The target was a GTP-binding protein from Paraburkholderia.

Target sequence: MRASSKLLMGGATASRVAHPDIDSFCLTYSQALPMQAFETALTVLLGYHGERIPRVKGIGNFIGESRPVVFHGVQQLLHEPLRLEAWPDDDHTTRLVFIVQGLARSVIEETITHFLREAGVEATASC

Starting sequence of the minibinder: RSLEEFLEIFKEKYDRIFEREYREYLESGGEEDPEVVYERLKRKRDRMTEQAMRSVKRFFEKHQ

The predicted pose of the binder on its target:
Amino acid sequence: MRASSKLLMGGATASRVAHPDIDSFCLTYSQALPMQAFETALTVLLGYHGERIPRVKGIGNFIGESRPVVFHGVQQLLHEPLRLEAWPDDDHTTRLVFIVQGLARSVIEETITHFLREAGVEATASC
Amino acid sequence: RSLEEFLEIFKEKYDRIFEREYREYLESGGEEDPEVVYERLKRKRDRMTEQAMRSVKRFFEKHQ
């Protein structure tokens, strides 16, 4: 919507018409998720939206996997997941942090919901 | 990215997983016939690729 006056008045805001709409937000899922569907969703998000999702990272709780899985996406590429030895705490929710540019949170949520639903899972993000 | 580009991405991903799983089997000293394991893992690779692309194609249809 309207860029904040701070963004418009920030340092070297040289004449650019659109302020970079850099935002970050967290999505969480309380239930274990189907890993293939989740990875497919992230792969599509990064590749379909391109520059609008410069980064995503998180830790996932996946069906059939007892260990937490860490994932990281940068500039349209989802890196190979890494399994950790143990959860860092008692909170075993899947947690994603997205950094976006000019892209609504709801678009990302709806896309993930689509791929989870294709795998037979109804899950709603919170956070 | 296009559907064709996504297909290439998923094919490469699941080929890599297939190769790793087969290599790990061979190194494990398992008792199954390696040719049987190879074919099972190859079918898994193909199934995973098809499942991913089916859902991606439906995503593109919805967001036309």
């Amino acid at each position: 919507m309207r860029a904040s006056s701070k963004l418009l008045m920030g340092g070297a805001t040289a004449s650019r018409v659109a302020h970079p709409d850099i935002d970050s937000f967290c999505l969480t899922y309380s239930q274990a998720l189907p890993m293939q569907a989740f990875e497919t969703a992230l792969t599509v998000l990064l590749g379909y939206h391109g520059e609008r999702i410069p980064r995503v990272k998180g830790i996932g709780n996946f069906i059939g996997e007892s260990r937490p899985v860490v994932f990281h996406g940068v500039q349209q590429l989802l890196h190979e997941p890494l399994r950790l030895e143990a959860w860092p705490d008692d909170d075993h929710t899947t947690r994603l942090v997205f950094i976006v540019q000019g892209l609504a949170r709801s678009v990302i949520e709806e896309t993930i919901t689509h791929f989870l639903r294709e795998a037979g899972v109804e899950a709603t993000a919170s956070c | 990215r296009s559907l064709e580009e996504f297909l290439e991405i998923f094919k490469e991903k699941y080929d890599r997983i297939f190769e790793r799983e087969y290599r790990e089997y061979l190194e494990s000293g398992g008792e199954e016939d390696p040719e049987v394991v190879y074919e099972r893992l190859k079918r898994k690779r193909d199934r995973m690729t098809e499942q991913a692309m089916r859902s991606v194609k439906r995503f593109f249809e919805k967001h036309q």

Every structure and effect described here came from comparing computed models of the complex, and none was measured.

Following the substitutions I to L at position 9 and Y to H at position 14, the binder was predicted to bind more weakly than the starting design. Both lay in its first helix. L9 rested against the target's T43, which I9 had only grazed, but the shorter H14 gave up the hydrogen bond and packing that Y14 had made with the target's Q36. That loss probably outweighed the gain.

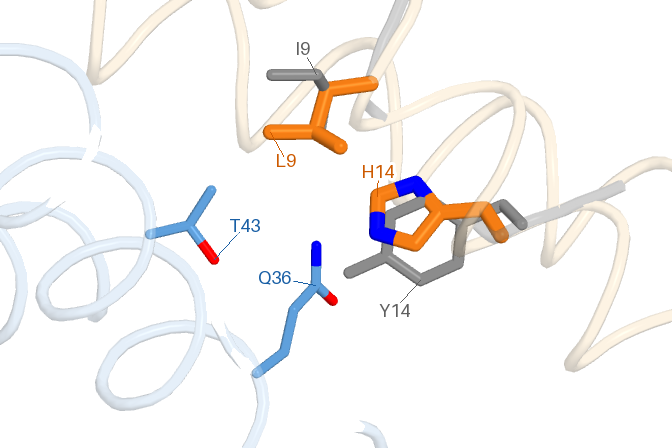
I to L at position 9 and Y to H at position 14 beside the target's Q36 and T43, with old side chains gray, new ones orange and target residues blue. Only one of the repeated predictions is pictured each time, with dashes for its possible hydrogen bonds; the description keeps to bonds found in a majority of the models.

With F to D at position 6 and F to T at position 59, the expected result was a large loss of binding, and the binder could not be placed reliably. F6 had covered the target's T43, V44, G47 and Y48, while F59, from the second helix, had lain against V44, Y48, T111, H114 and F115. Small polar side chains were presumably poor replacements for two rings on this largely nonpolar surface.

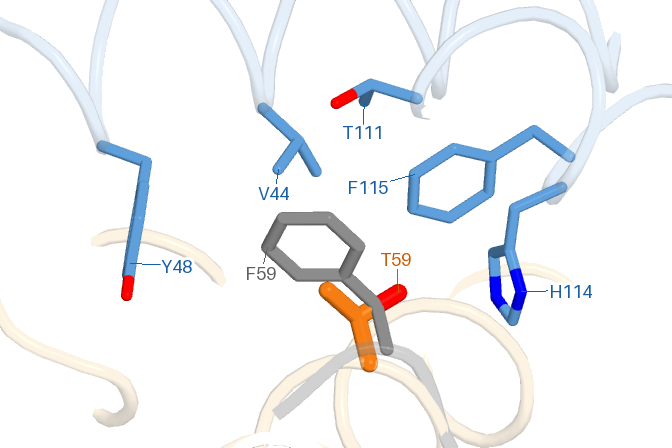
F to T at position 59, laid onto the earlier design's pose, with the target's V44, Y48, T111, H114 and F115.

Under K to H at position 13 and S to F at position 55, predicted binding was far worse, again without a dependable model of the complex. K13 had formed a salt bridge with the target's E39, which a short, mostly neutral histidine would struggle to replace. S55 had sat against the target's F115 and E118, where a ring may not have fitted.

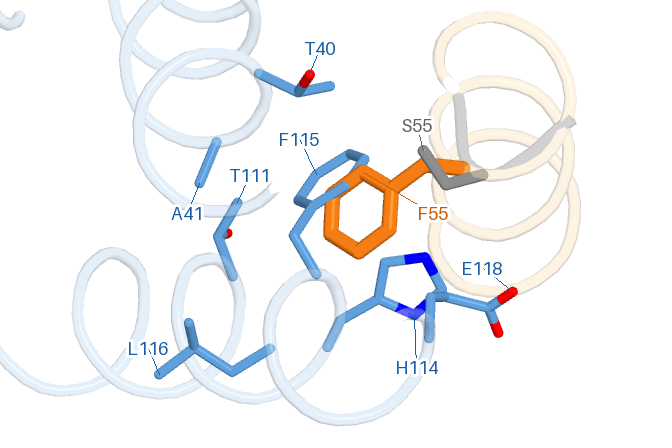
S to F at position 55, laid onto the earlier design's pose, with target residues including H114, F115 and E118.

The design with I to V at position 9 and S to V at position 55 was classed by prediction as strongly affinity-reducing. V9 brushed the target's T43 as I9 had. V55 still met the target's F115 and E118 but lost the backbone hydrogen bond to H114, and the binder's M48 lost its own to the target's Q36. A branched side chain at position 55 may have shifted the second helix.

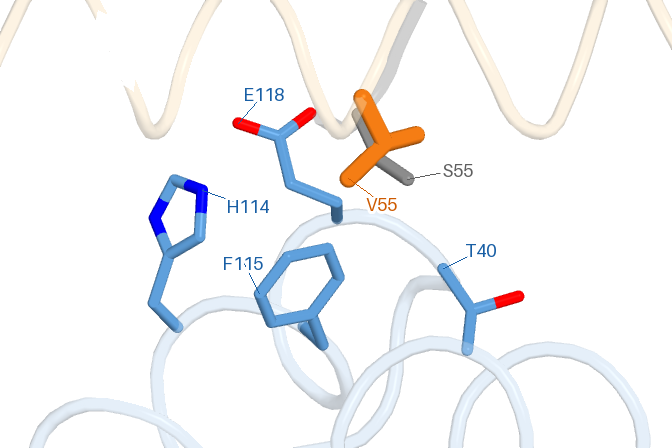
S to V at position 55, with the target's T40, H114, F115 and E118.

The substitutions R to E at position 20 and M to L at position 48 gave a binder modelled as about as tight as the best design so far, and were not kept. R20 had scarcely reached the target's E80, so reversing its charge removed little. L48 preserved both the packing and the backbone hydrogen bond with the target's Q36, as suited an exchange between similar nonpolar residues.

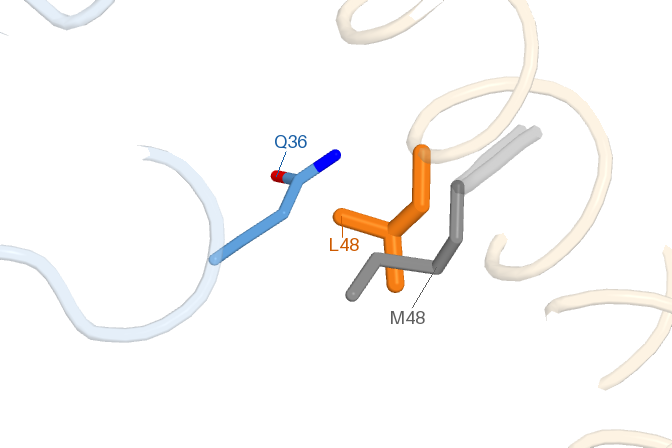
M to L at position 48, with the target's Q36.

Following K to F at position 13 and Y to H at position 14, the binder was expected to bind far more weakly, and its position on the target was uncertain. The pair removed the charge that had engaged the target's E39 and the hydroxyl-bearing ring that had met Q36. Losing neighbouring polar anchors together may have loosened the first helix.

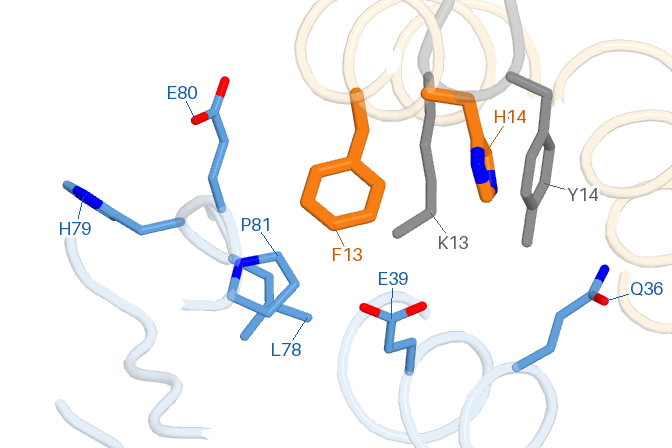
K to F at position 13 and Y to H at position 14, with target residues including Q36 and E39.

When the binder took on R to I at position 1 and F to Y at position 6, the computed result was a large loss of binding. I1, at the terminus, still touched the target's G47 but lacked the hydrogen bond between their backbones. Y6 hydrogen-bonded to the target's backbone at V44 and Y48, yet neither it nor the binder's F59 packed against Y48 any longer, and the S55 bond to the target's H114 disappeared. Accommodating the hydroxyl may have disturbed the fit.

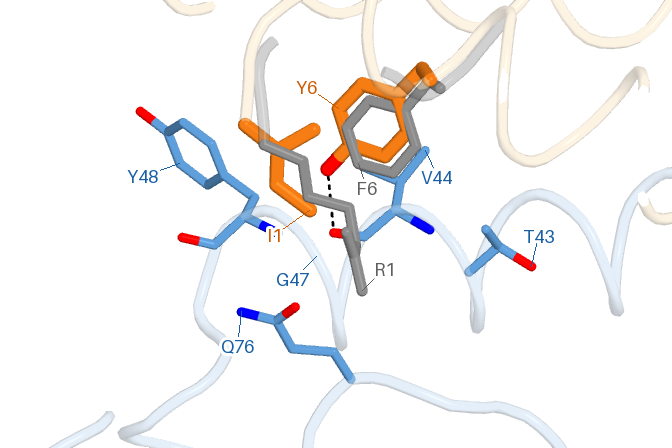
R to I at position 1 and F to Y at position 6, with the target's T43, V44, G47, Y48 and Q76.

Under R to M at position 1 and I to M at position 17, predicted binding was essentially unaffected, and the starting design was retained. Neither residue at position 17 made lasting contact. M1 lay against the target's G47 without the backbone hydrogen bond, and the binder's S55 lost its bond to the target's H114. These two bonds therefore appeared dispensable, and their absence alone was unlikely to explain the earlier losses.

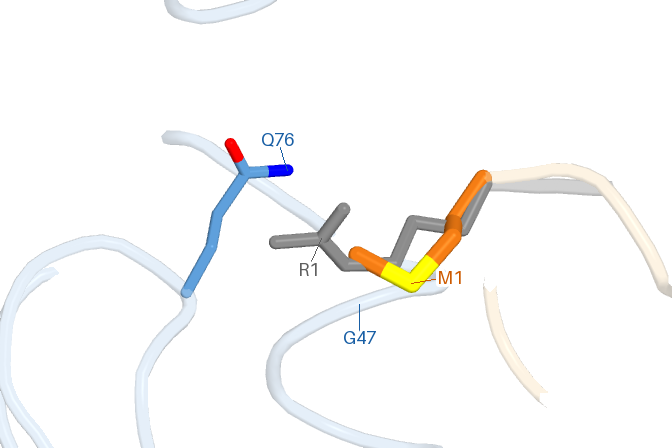
R to M at position 1, with the target's G47 and Q76.

The combination of F to M at position 6 and R to I at position 20 was classed as affinity-reducing in the model. M6 reached the target's T43, V44 and G47 but not Y48, and I20 made no stable contact. The binder's H63 gained a backbone hydrogen bond with the target's Y48, while its V56 drew away from the target's F115. A flexible chain seemed to fill the site at position 6 less well than a ring.

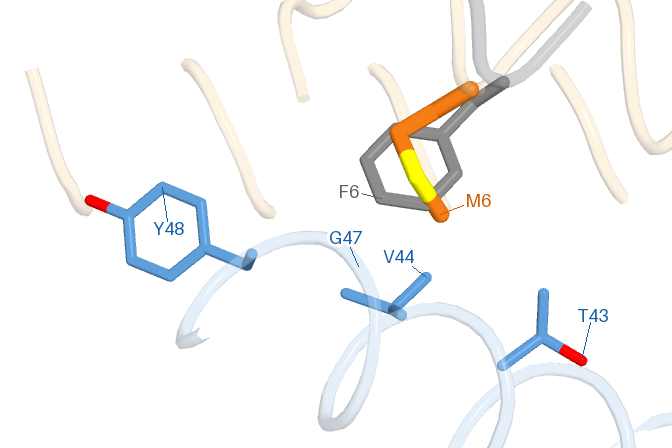
F to M at position 6, with the target's T43, V44, G47 and Y48.

Next came R to M at position 1 with A to S at position 52, and the resulting binder was predicted to be tighter than the best design so far. Both were carried forward. A52, in the second helix, had only skimmed the target's Q36 and T40, whereas S52 hydrogen-bonded to both with little added bulk. Backbone bonds to the target's G47 and H114 lapsed, as did F59's packing on its Y48. Since M1 had already appeared in a neutral design, serine was the likelier source of the gain.

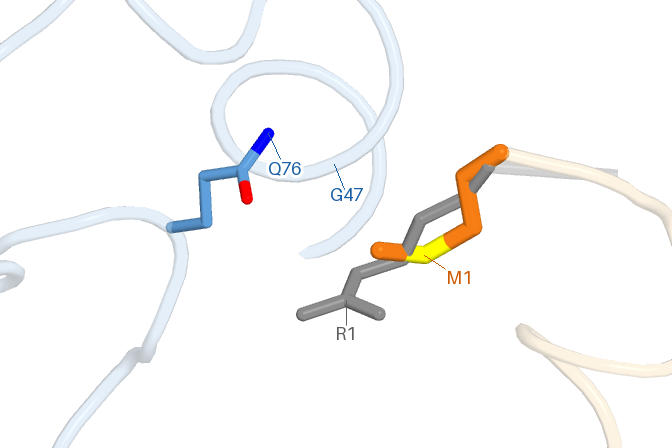
R to M at position 1, with the target's G47 and Q76.

Following K to L at position 62 and H to Q at position 63, the binder was predicted to bind more strongly, and this became the best design so far. Near the end of the second helix, L62 settled against the target's H114, which K62 had hardly met, and Q63 lay against the target's Y48, where H63 had made no lasting contact. The backbone bonds of M1 and S55 returned, along with F6's packing on Y48. Together the substitutions appeared to extend the interface over two target rings.

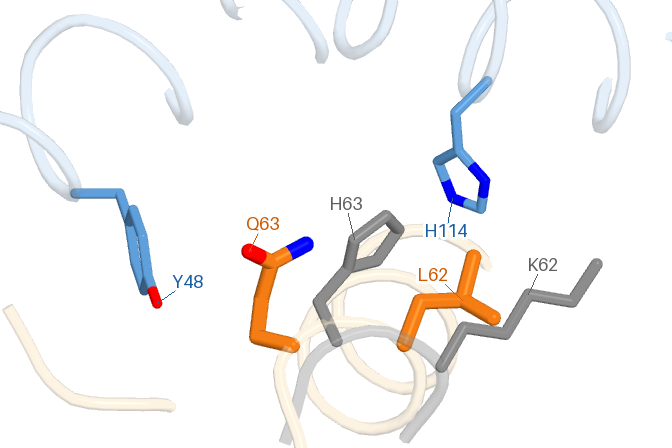
K to L at position 62 and H to Q at position 63, with the target's Y48 and H114.

On taking F to R at position 10 and R to M at position 58, that design was expected to suffer a large loss of binding, and no reliable arrangement emerged. F10 had covered the target's T40 and T43, and R58 had formed a salt bridge with its E118. Placing a charge at a packing site while removing one opposite a carboxylate could have been costly on both sides.

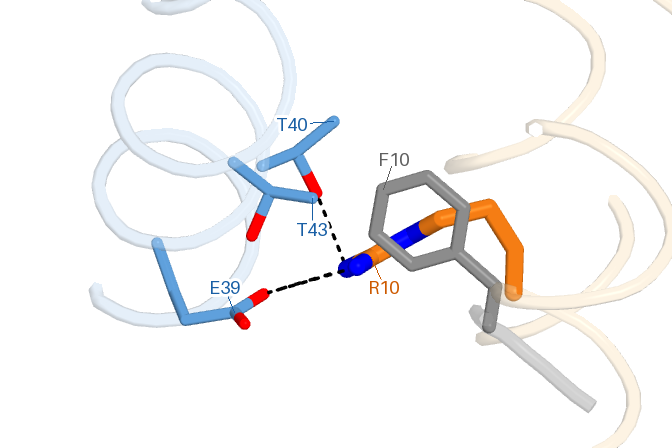
F to R at position 10, with the target's E39, T40 and T43.

Under Q to I at position 51 and F to L at position 59, computed binding was far worse, and the binder's placement was doubtful. Q51 had been marginal to the target's Q36, whereas F59 had spanned both the V44 and F115 sides of the target's site. Leucine kept the nonpolar character but probably lacked the breadth of the ring, although its effect was not isolated.

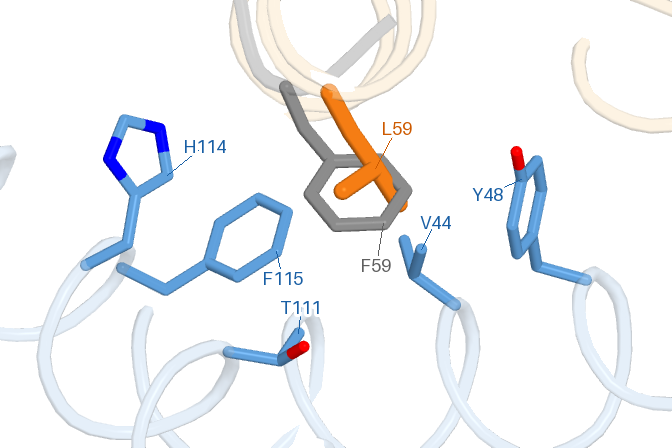
F to L at position 59, with the target's V44, Y48, T111, H114 and F115.

The design bearing S to H at position 55 and Q to Y at position 63 was classed by prediction as strongly affinity-reducing, with no trustworthy geometry to inspect. Both introduced rings, one beside the target's F115 and E118 and the other beside its Y48. Like the phenylalanine and valine results, this suggested limited room at position 55, though Y63 may have contributed.

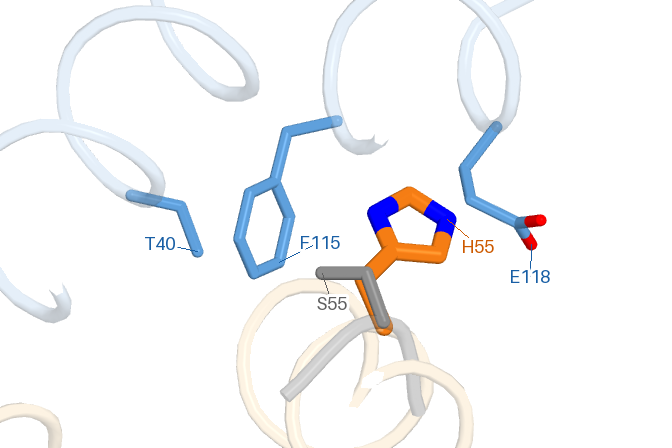
S to H at position 55, with the target's T40, F115 and E118.

The substitutions F to W at position 6 and Y to K at position 14 yielded a binder modelled as far looser than the best design so far. W6 reached the same target residues as F6, but K14 only brushed the target's Q36 and E39. The binder's K13 left E39 for the target's T43 and the backbone of L78, and its R20 approached the like-charged R83 of the target. Either the larger ring or the missing tyrosine could have displaced the first helix.

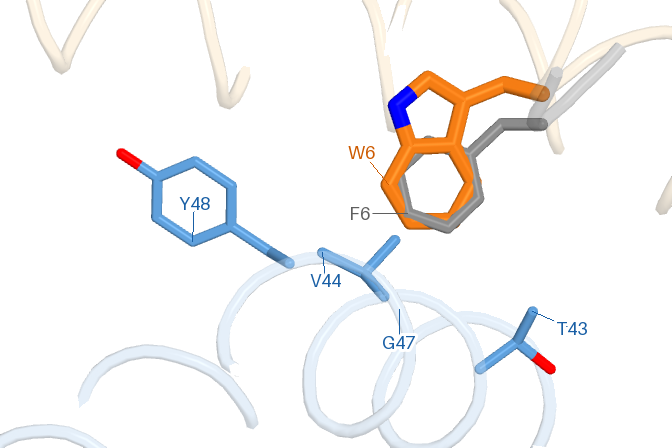
F to W at position 6, with the target's T43, V44, G47 and Y48.

Following F to M at position 6 and Q to H at position 51, the binder was predicted to bind far more weakly. H51 remained peripheral to the target's Q36, while M6 held V44 and G47 but lost T43 and Y48. In the second helix, S55 lost its contacts with the target's H114 and E118, and V56 again left F115. This hinted that F6 helped to seat both helices.

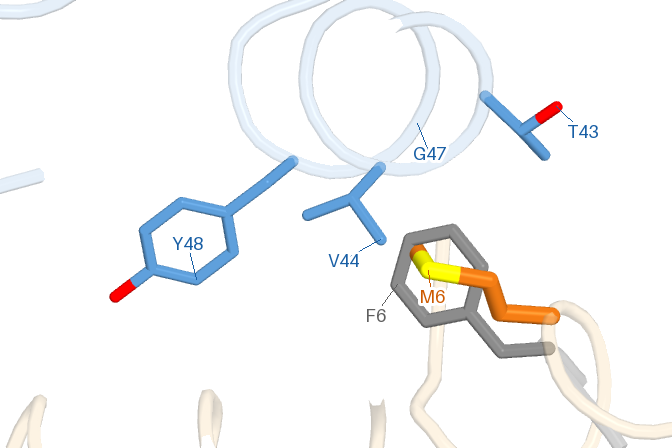
F to M at position 6, with the target's T43, V44, G47 and Y48.

With K to R at position 13 and M to F at position 48, the expected result was a large loss of binding. R13 kept the positive charge but formed no salt bridge, only grazing the target's E39 and L78. F48 retained the contacts with the target's Q36, yet the binder's Y14 lost its hydrogen bond there, F6 left the target's Y48, and R20 neared the target's R83. Conserving chemical class apparently did not conserve the fit.

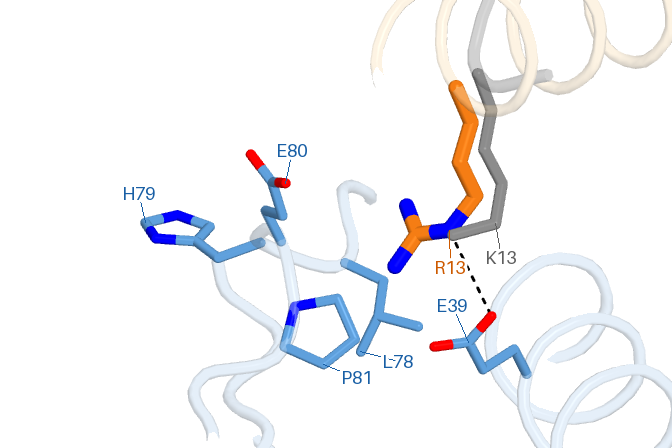
K to R at position 13, with the target's E39, L78, H79, E80 and P81.

Under K to Y at position 13 and R to K at position 16, predicted binding was worse. Y13 exchanged the salt bridge with the target's E39 for a hydrogen bond and packed against E39, L78 and P81. K16 barely reached the target's E80, with which R16 had formed a salt bridge in the best design so far. New packing by the binder's I9 and I17 seemingly could not repay the two lost ion pairs and Y14's lost packing on the target's Q36.

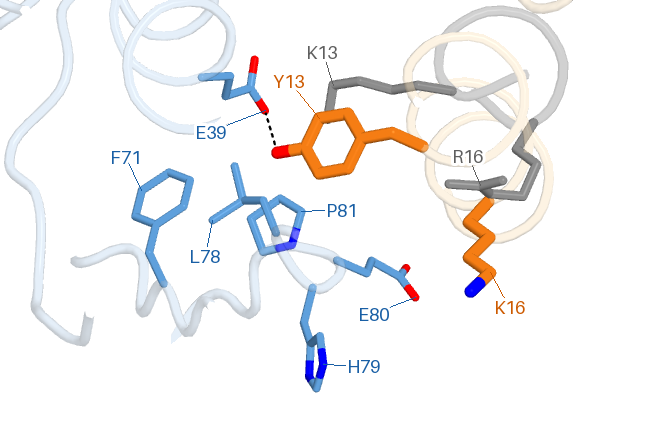
K to Y at position 13 and R to K at position 16, with target residues including E39, L78, E80 and P81.

The pair F to L at position 6 and R to Y at position 20 was classed as affinity-reducing in the model. L6 kept only T43 among the target residues that F6 had covered, and the binder's S55 and V56 lost contacts as they had in the preceding M6 design. R20, which in the best design so far also formed a salt bridge with the target's E80, gave way to a tyrosine with no lasting contact. Both losses may have mattered.

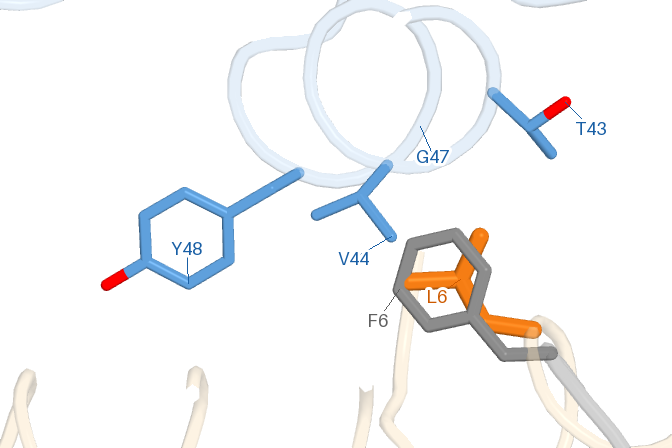
F to L at position 6, with the target's T43, V44, G47 and Y48.

The best design overall carried R to M at position 1, A to S at position 52, K to L at position 62 and H to Q at position 63. It was predicted to bind far better than the starting design, with a confidently modelled interface.

Final sequence: MSLEEFLEIFKEKYDRIFEREYREYLESGGEEDPEVVYERLKRKRDRMTEQSMRSVKRFFELQQ

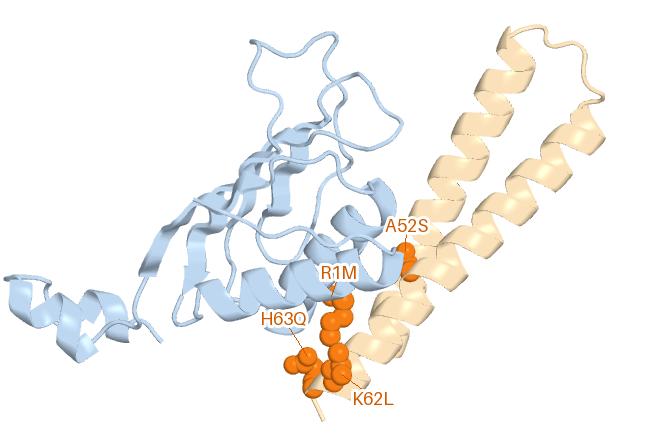
The final complex, with the target pale blue, the binder pale orange and the side chains that differ from the start as orange spheres.

Because substitutions came in pairs, the preferences of single positions remained inferences. The predictions favored a nonpolar core of binder residues F6, F10, V56, F59 and F60 over the target's T40, T43, V44, Y48 and F115. Every design that replaced phenylalanine at position 6, 10 or 59 fared worse, even when the replacement was nonpolar or aromatic. They also favored small residues on the second helix, with serine at position 52 bonding to the target's Q36 and T40, and serine at position 55, where branching and rings were best avoided.

Around this core, the predictions favored binder Y14 against the target's Q36, and positive charges opposite its glutamates: K13 for E39, R16 and R20 for E80, and R58 for E118. Arginine was no evident substitute for lysine at position 13, nor lysine for arginine at position 16. Methionine or leucine suited position 48, and position 1 tolerated methionine. At the helix end, the predictions favored L62 and Q63 together, covering the target's H114 and Y48 while leaving the aromatic core intact.